Reading a minibinder interface on an archaeal HEPN domain-containing protein

The starting design is a 93-residue minibinder that lays its first two helices, and the loop between them, against a HEPN domain-containing protein from Archaea. All structures and binding outcomes here come from structure prediction, and none has been measured.

Target sequence: MRKEVEQWWKQAKKDLDTARHCKSSEDYYACAFFCHQAVEKSLKALYIEKRRASPGATHSLIYLATEVEMPEGFFSFLRQMTPVFVTTRYPDAAYGVPYELYDETIAGEILEKSSEVIEWVASQIEKSQSG

Starting binder sequence: SEGLTPKERAEEEMLETMISVAEELAEFYAGGDLSLEQAAQFIDQGLRRLDNNLNLIERFYEALMRIFAASPEAQKAIESIYKEVYAEAKANN

Predicted starting complex, target first:
């Protein structure tokens, strides 16, 4: 695995692990945030692996997923995650409710689907390296 | 710019941050990461964050119209939101 791909991939897995800890601590807002970070970084890692180029400074999950030919079944989840990024990045624009919008059920769903993204990316990275 | 008070400086920094967020919203909207309804909801929240300050509301609106210049549909939604927020802010002053 190339060093740049490995760095993004390790950060993505670390962020997913942090999301699990946040959920266990009942910090569902932070769980959602770190899930978004894990997904974005994993897609950037795969982008670099497949395209042999930098994805740039984009935060568009749809762009990254399109460029790595991610299955269409993931796209509704990726769109669900974009408001998470906006809300968590700019909490001063949130109007007293962001952490109240996240509960165990919502965080659990996001974490499960984020794990599925990470698993898919892992399989694609492994496939690229094998062949 | 000519000796802003600490309060005025904080307001300018807040507006700059809100404009930066709006630029990202426009990129997400153009790229299909957000729907118009989602982007409009964030814009409505942003305008209401300005706590009935008519000057800041007008300035943010003018920035929003420039940022969303490529989408007449988005500009129309933003104008509708602006009119409602401005009228409410004026009534509360």
């Amino acid at each position: 695995m190339r060093k740049e791909v490995e760095q993004w991939w390790k950060q993505a897995k670390k962020d997913l692990d942090t999301a699990r800890h946040c959920k266990s601590s009942e910090d569902y807002y932070a769980c959602a945030f770190f899930c978004h970070q894990a997904v974005e970084k994993s897609l950037k890692a795969l982008y670099i692996e497949k395209r042999r180029a930098s994805p740039g400074a984009t935060h568009s999950l749809i762009y990254l997923a399109t460029e790595v030919e991610m299955p269409e079944g993931f796209f509704s989840f990726l769109r669900q995650m974009t408001p998470v990024f906006v809300t968590t990045r700019y909490p001063d624009a949130a109007y007293g409710v962001p952490y109240e919008l996240y509960d165990e059920t919502i965080a659990g769903e996001i974490l499960e689907k984020s794990s599925e993204v990470i698993e898919w990316v892992a399989s694609q990275i492994e496939k690229s390296q094998s062949g | 710019s000519e000796g802003l008070t600490p309060k005025e400086r904080a307001e300018e920094e807040m507006l700059e941050t809100m404009i930066s967020v709006a630029e990202e919203l426009a990129e997400f909207y153009a790229g299909g990461d957000l729907s118009l309804e989602q982007a409009a909801q964030f814009i409505d929240q942003g305008l209401r964050r300005l706590d009935n300050n008519l000057n800041l509301i007008e300035r943010f609106y003018e920035a929003l119209m420039r940022i969303f210049a490529a989408s007449p549909e988005a500009q129309k939604a933003i104008e509708s939101i602006y009119k409602e927020v401005y009228a409410e802010a004026k009534a509360n002053n």

On binder helix 1, V21 and E24 meet target Y90, while L25 and F28 rest on target V86. In the binder's loop, D33 hydrogen bonds to target S60 and the adjoining backbone. On helix 2, F42 covers target P83 and V86, while Q45 and R49 reach the target loop spanning Y90 to Y95. Each binder mutant is compared with the reference, meaning the best design so far.

The first mutant carries V21F in helix 1, and predicted affinity increases greatly. Valine touches only target Y90, whereas phenylalanine also reaches V86, A93 and A94. Binder M18 and F42 gain packing on the target loop, and binder G46 forms a backbone-to-backbone hydrogen bond with target A93. The ring probably fills a hydrophobic space that valine leaves open. This mutant becomes the reference.

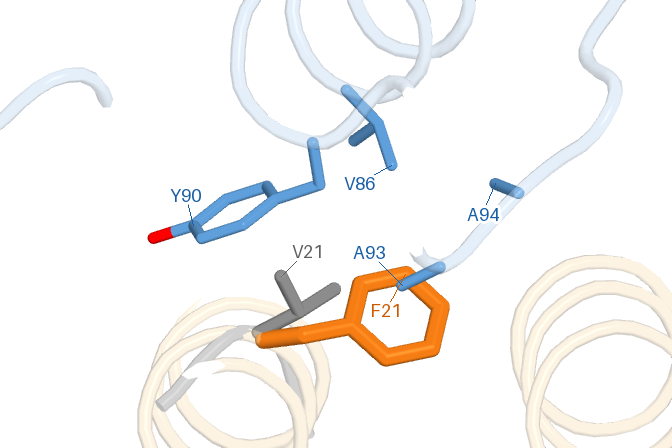
V21F beside target V86, Y90, A93 and A94, with the old side chain gray, the new one orange and target residues blue. Each close-up shows one of several predicted models, with close polar atoms joined by dashes; the text counts only contacts that most of the models share.

Pairing G32D in the loop with G46L in helix 2 makes predicted binding much weaker. Aspartate keeps the backbone hydrogen bond to target R79 and adds a salt bridge, but leucine loses glycine's bond to target A93 and finds no stable partner. Its bulk may prevent the backbones from approaching closely, although the two effects cannot be separated.

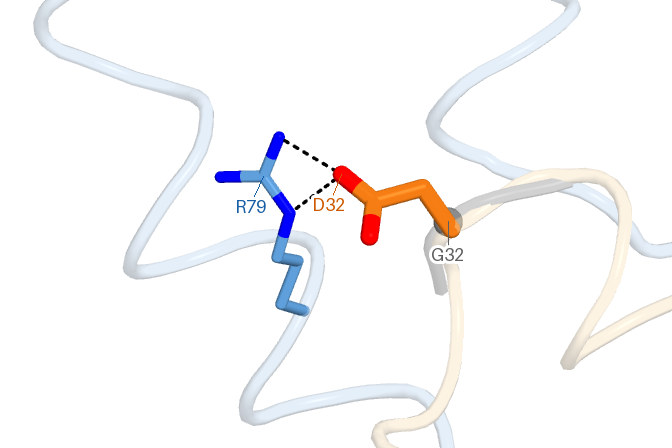
G32D with target R79.

G32Q on its own comes out behind in the prediction. The backbone hydrogen bond to target R79 disappears, and glutamine only grazes target I62 and R79. Glycine may allow a loop shape that other residues adopt less easily.

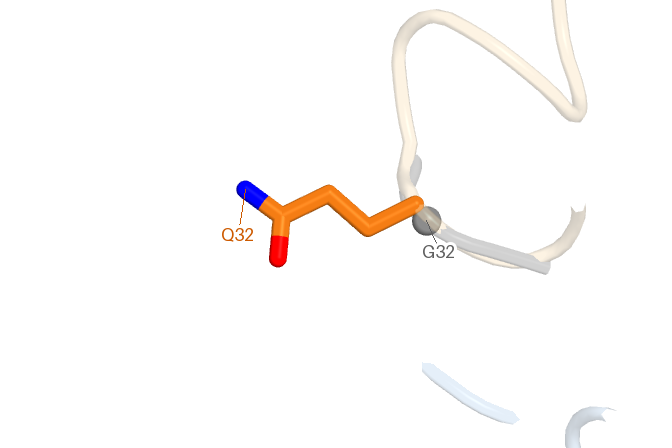
G32Q, with no target residue near enough to be drawn.

With M14K in helix 1, the modelled interaction gets much stronger. Methionine has no lasting contact with the target, while lysine donates a hydrogen bond to the backbone of target D92. Its long, positively charged side chain plausibly suits the surroundings of this acidic residue. The reference now carries V21F and M14K.

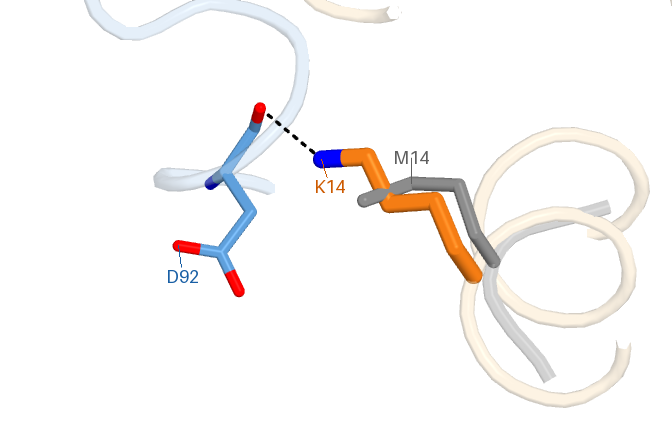
M14K with target D92.

E24D, also in helix 1, is predicted to be about neutral. The shorter acid keeps its hydrogen bond and packing with target Y90 but gives up target F85. Binder S20 gains contact with target Y90, while binder R49 loses contact with target Y95. These changes may roughly cancel, and the reference stays as it is.

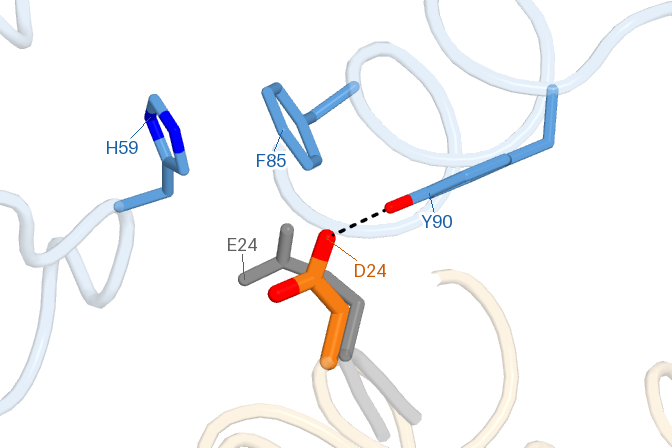
E24D with target H59, F85 and Y90.

When the same position takes E24Q, predicted affinity decreases. Glutamine packs against target F85 and Y90 as glutamate does, but the hydrogen bond to Y90 is gone. Binder R49 again leaves target Y95. Since that loss also accompanies E24D, the missing hydrogen bond or charge is the likelier cause: a carboxylate is generally a better acceptor than an amide.

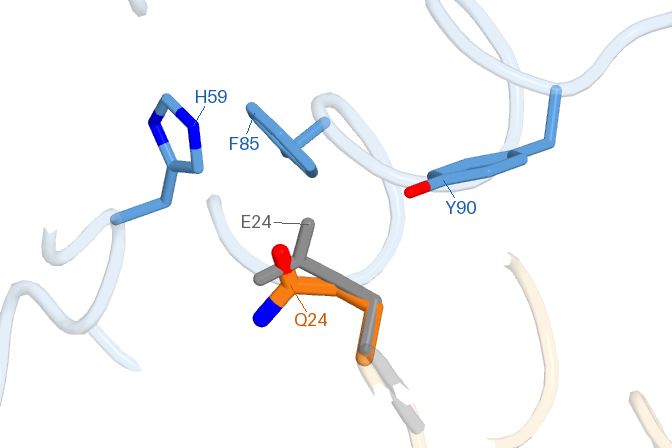
E24Q with target H59, F85 and Y90.

The combination of L25Y in helix 1 and R49V in helix 2 is predicted to be strongly deleterious. In the reference, leucine sits on target V86, and arginine lies along target D92, A93 and Y95, hydrogen bonding to the D92 backbone. The mutant cannot be placed reliably, so its contacts are unknown. Tyrosine may crowd the interface, valine may be too short, or both.

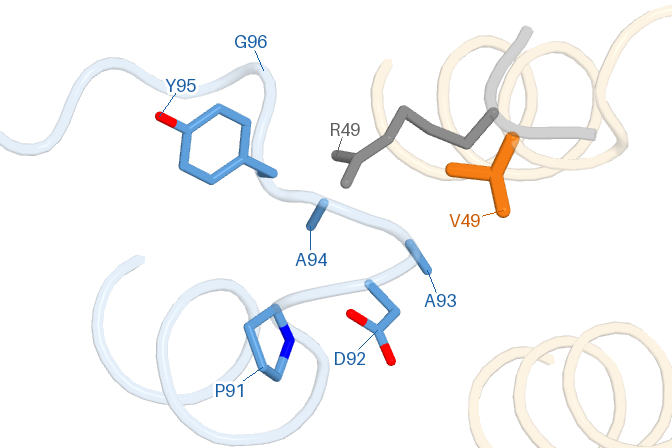
R49V laid onto the reference pose, with target P91, D92, A93, A94, Y95 and G96.

A mutant with S20A in helix 1 and Q45M in helix 2 comes out far behind in the prediction. Alanine, like serine, scarcely meets target Y90. Methionine settles against target A94, which glutamine only brushes, while binder R49 loses its packing on target D92. These modest shifts do not explain so large a drop.

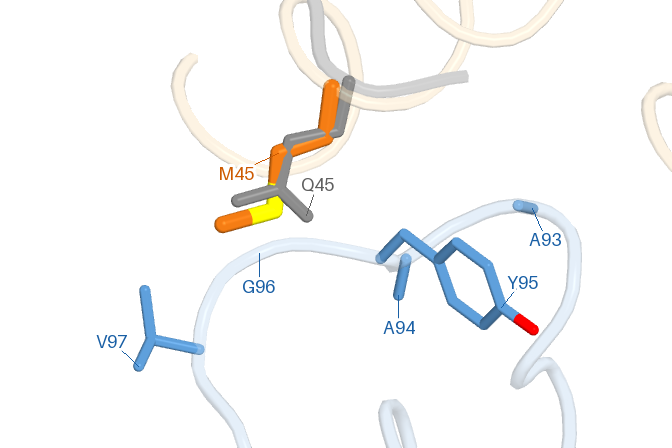
Q45M with target A93, A94, Y95, G96 and V97.

With Q45L alone, predicted binding is much weaker. Leucine also gains packing on target A94, but binder K14 loses its hydrogen bond to target D92. Both hydrophobic replacements thus coincide with a lost D92 contact, suggesting that they shift how the target loop sits against the binder.

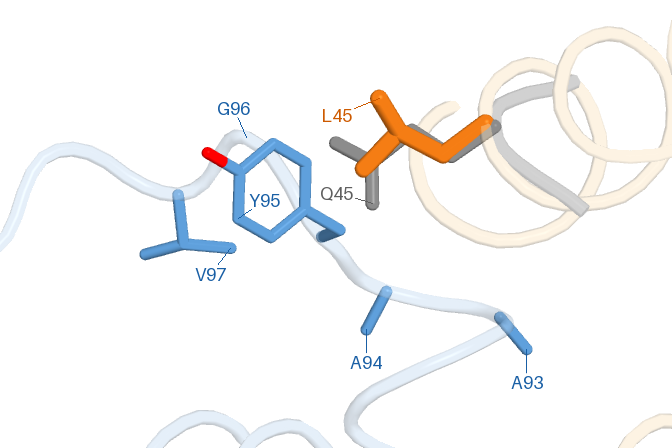
Q45L with target A93, A94, Y95, G96 and V97.

R49S is predicted to be deleterious. Serine makes only glancing contact with target D92 and A93, giving up arginine's packing and its hydrogen bond to the D92 backbone. Binder K14 loses its bond there too. A long side chain seems necessary to reach this loop from position 49.

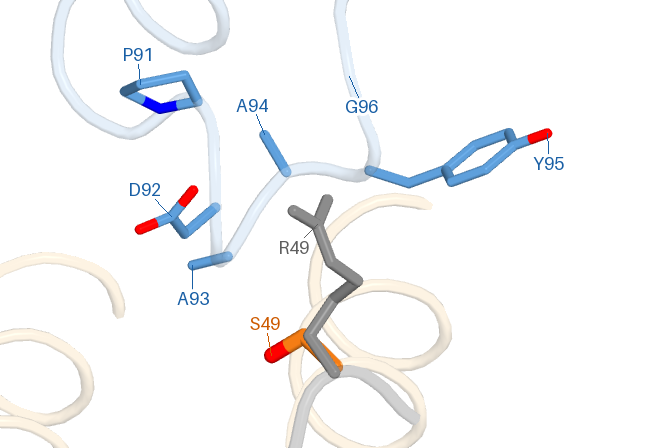
R49S with target P91, D92, A93, A94, Y95 and G96.

For F42T in helix 2, predicted affinity decreases sharply. Phenylalanine spans target P83, V86, T87 and A94, whereas the mutant has no dependable docked arrangement. A small, polar threonine presumably cannot cover this largely nonpolar patch.

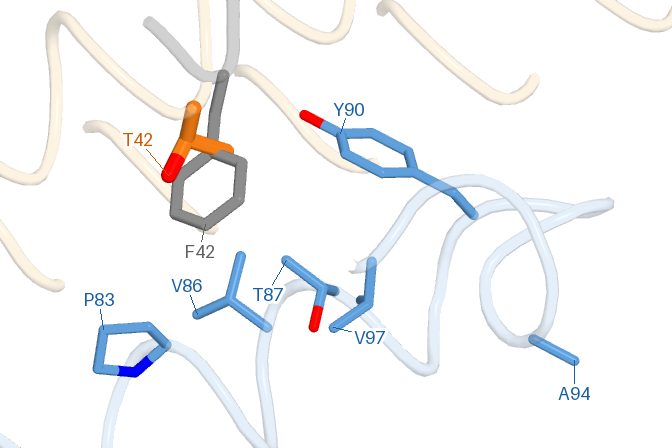
F42T with target P83, V86, T87, Y90, A94 and V97.

F28Q in helix 1 together with G32W in the loop makes the modelled interaction much weaker. In the reference, phenylalanine contacts target H59, S60, T82, F85 and V86, and glycine's backbone bonds to target R79. The mutant's position on the target is uncertain. Losing the buried ring and forcing bulk into the loop are both plausible causes.

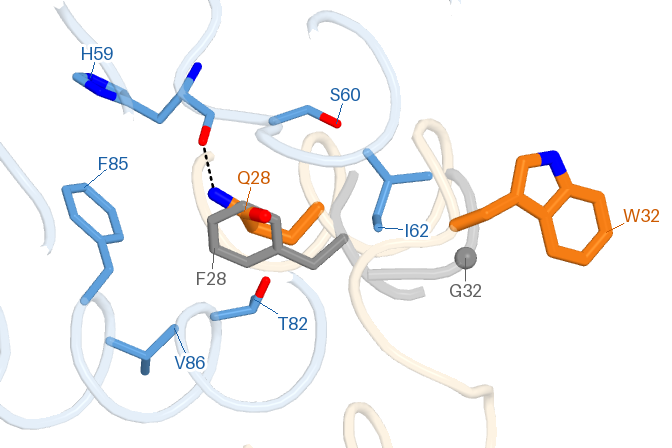
F28Q and G32W with target H59, S60, I62, T82, F85 and V86.

E24D returns alongside G31N, at the end of helix 1, and the pair comes out ahead in the prediction. Glycine only skims target I62, while asparagine hydrogen bonds to target S60 and packs against S60 and Y63. Aspartate keeps the bond to target Y90, and binder S20 and E27 gain packing on target Y90 and S60, respectively. Because E24D alone is predicted to be neutral, the gain probably comes from G31N, though the two may cooperate. Both join the reference.

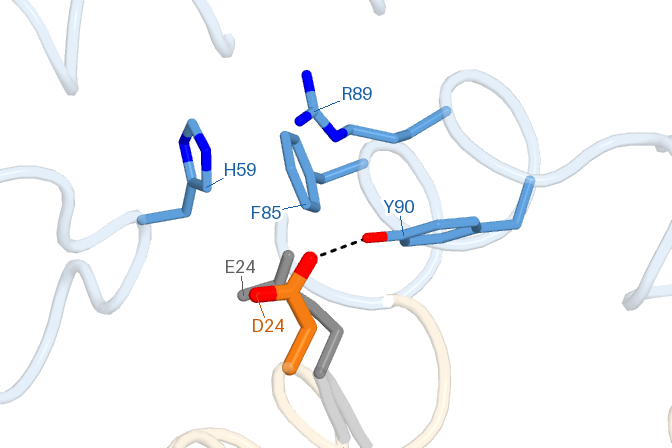
E24D with target H59, F85, R89 and Y90.

With S20L and D24F, a turn apart on helix 1, predicted binding is far weaker. Both original residues hydrogen bond to target Y90, serine through its backbone. Leucine makes no stable contact, and phenylalanine packs against target H59, F85 and Y90 without the bond. Binder L25 and F28 also lose target V86, and binder K14 loses target D92, so the added bulk may lift the helix away.

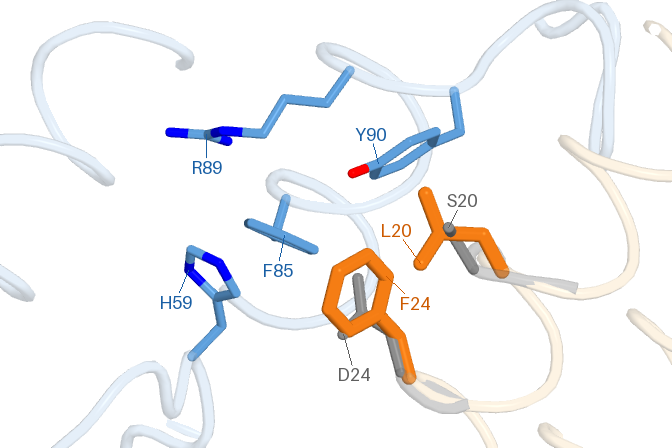
S20L and D24F with target H59, F85, R89 and Y90.

F21E brings a large decrease in predicted affinity. Where the ring covers target V86, Y90 and A93, glutamate retains only Y90, and binder K14, M18 and S20 each lose an interaction with the target loop. A charged group is probably a poor match for this hydrophobic space.

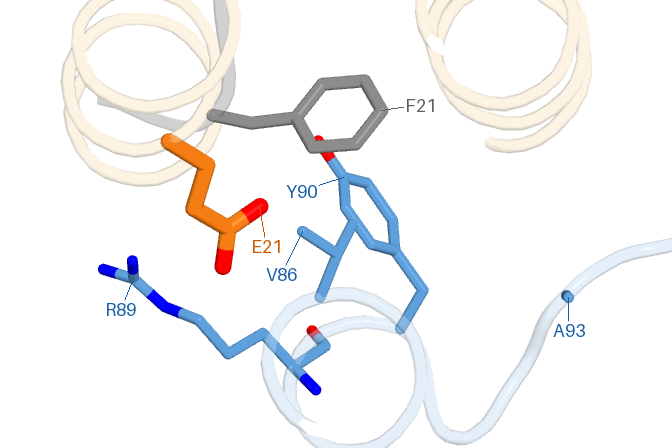
F21E with target V86, R89, Y90 and A93.

D33N, in the binder's loop, is predicted to be highly deleterious. Asparagine keeps the hydrogen bond to target S60 and adds one to T82, but loses those to the backbone of target L61 and I62. Binder L25, N31 and Q45 lose contacts as well. Backbone NH groups need acceptors, so replacing a carboxylate oxygen with a donor likely undoes this anchor despite the similar shape.

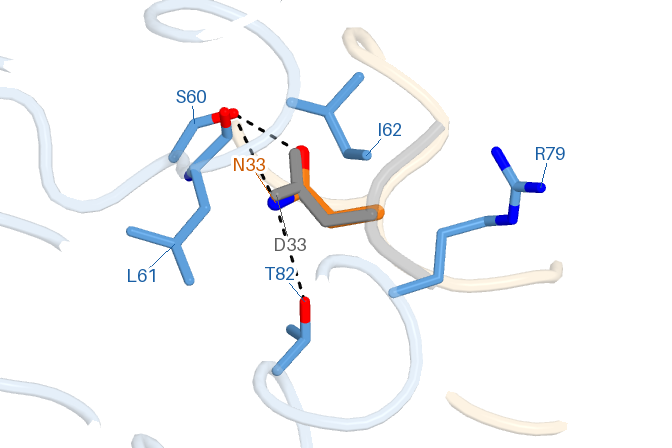
D33N with target S60, L61, I62, R79 and T82.

The best design of the series carries M14K, V21F, E24D and G31N, and its predicted binding is much stronger than that of the start.

Final binder sequence: SEGLTPKERAEEEKLETMISFAEDLAEFYANGDLSLEQAAQFIDQGLRRLDNNLNLIERFYEALMRIFAASPEAQKAIESIYKEVYAEAKANN

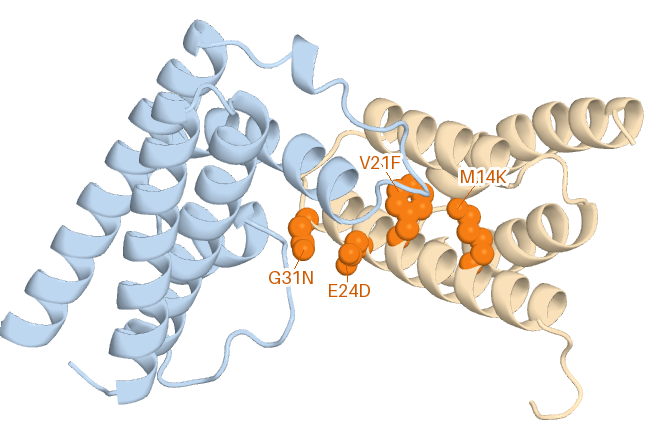
The final complex, with the target pale blue, the binder pale orange and side chains that differ from the start as orange spheres.

Against this target, the predictions favor a hydrophobic center in which binder F21, F28 and F42, supported by L25, surround target V86. Around it they favor specific polar partners. Aspartate at binder position 33 meets the backbone of target L61 and I62, asparagine at 31 meets target S60, and either acid at 24 meets target Y90. Long, basic side chains at 14 and 49 reach the target loop around D92, with glutamine preferred at 45.

The predictions argue against an acid at binder position 21, an amide at 24 or 33, a small residue at 42 or 49, and a hydrophobic one at 45. Glycine is the safest choice at 32 and 46, although the evidence for 46, as for 25 and 28, comes only from paired substitutions. Extra packing is generally disfavored when it comes at the cost of existing hydrogen bonds.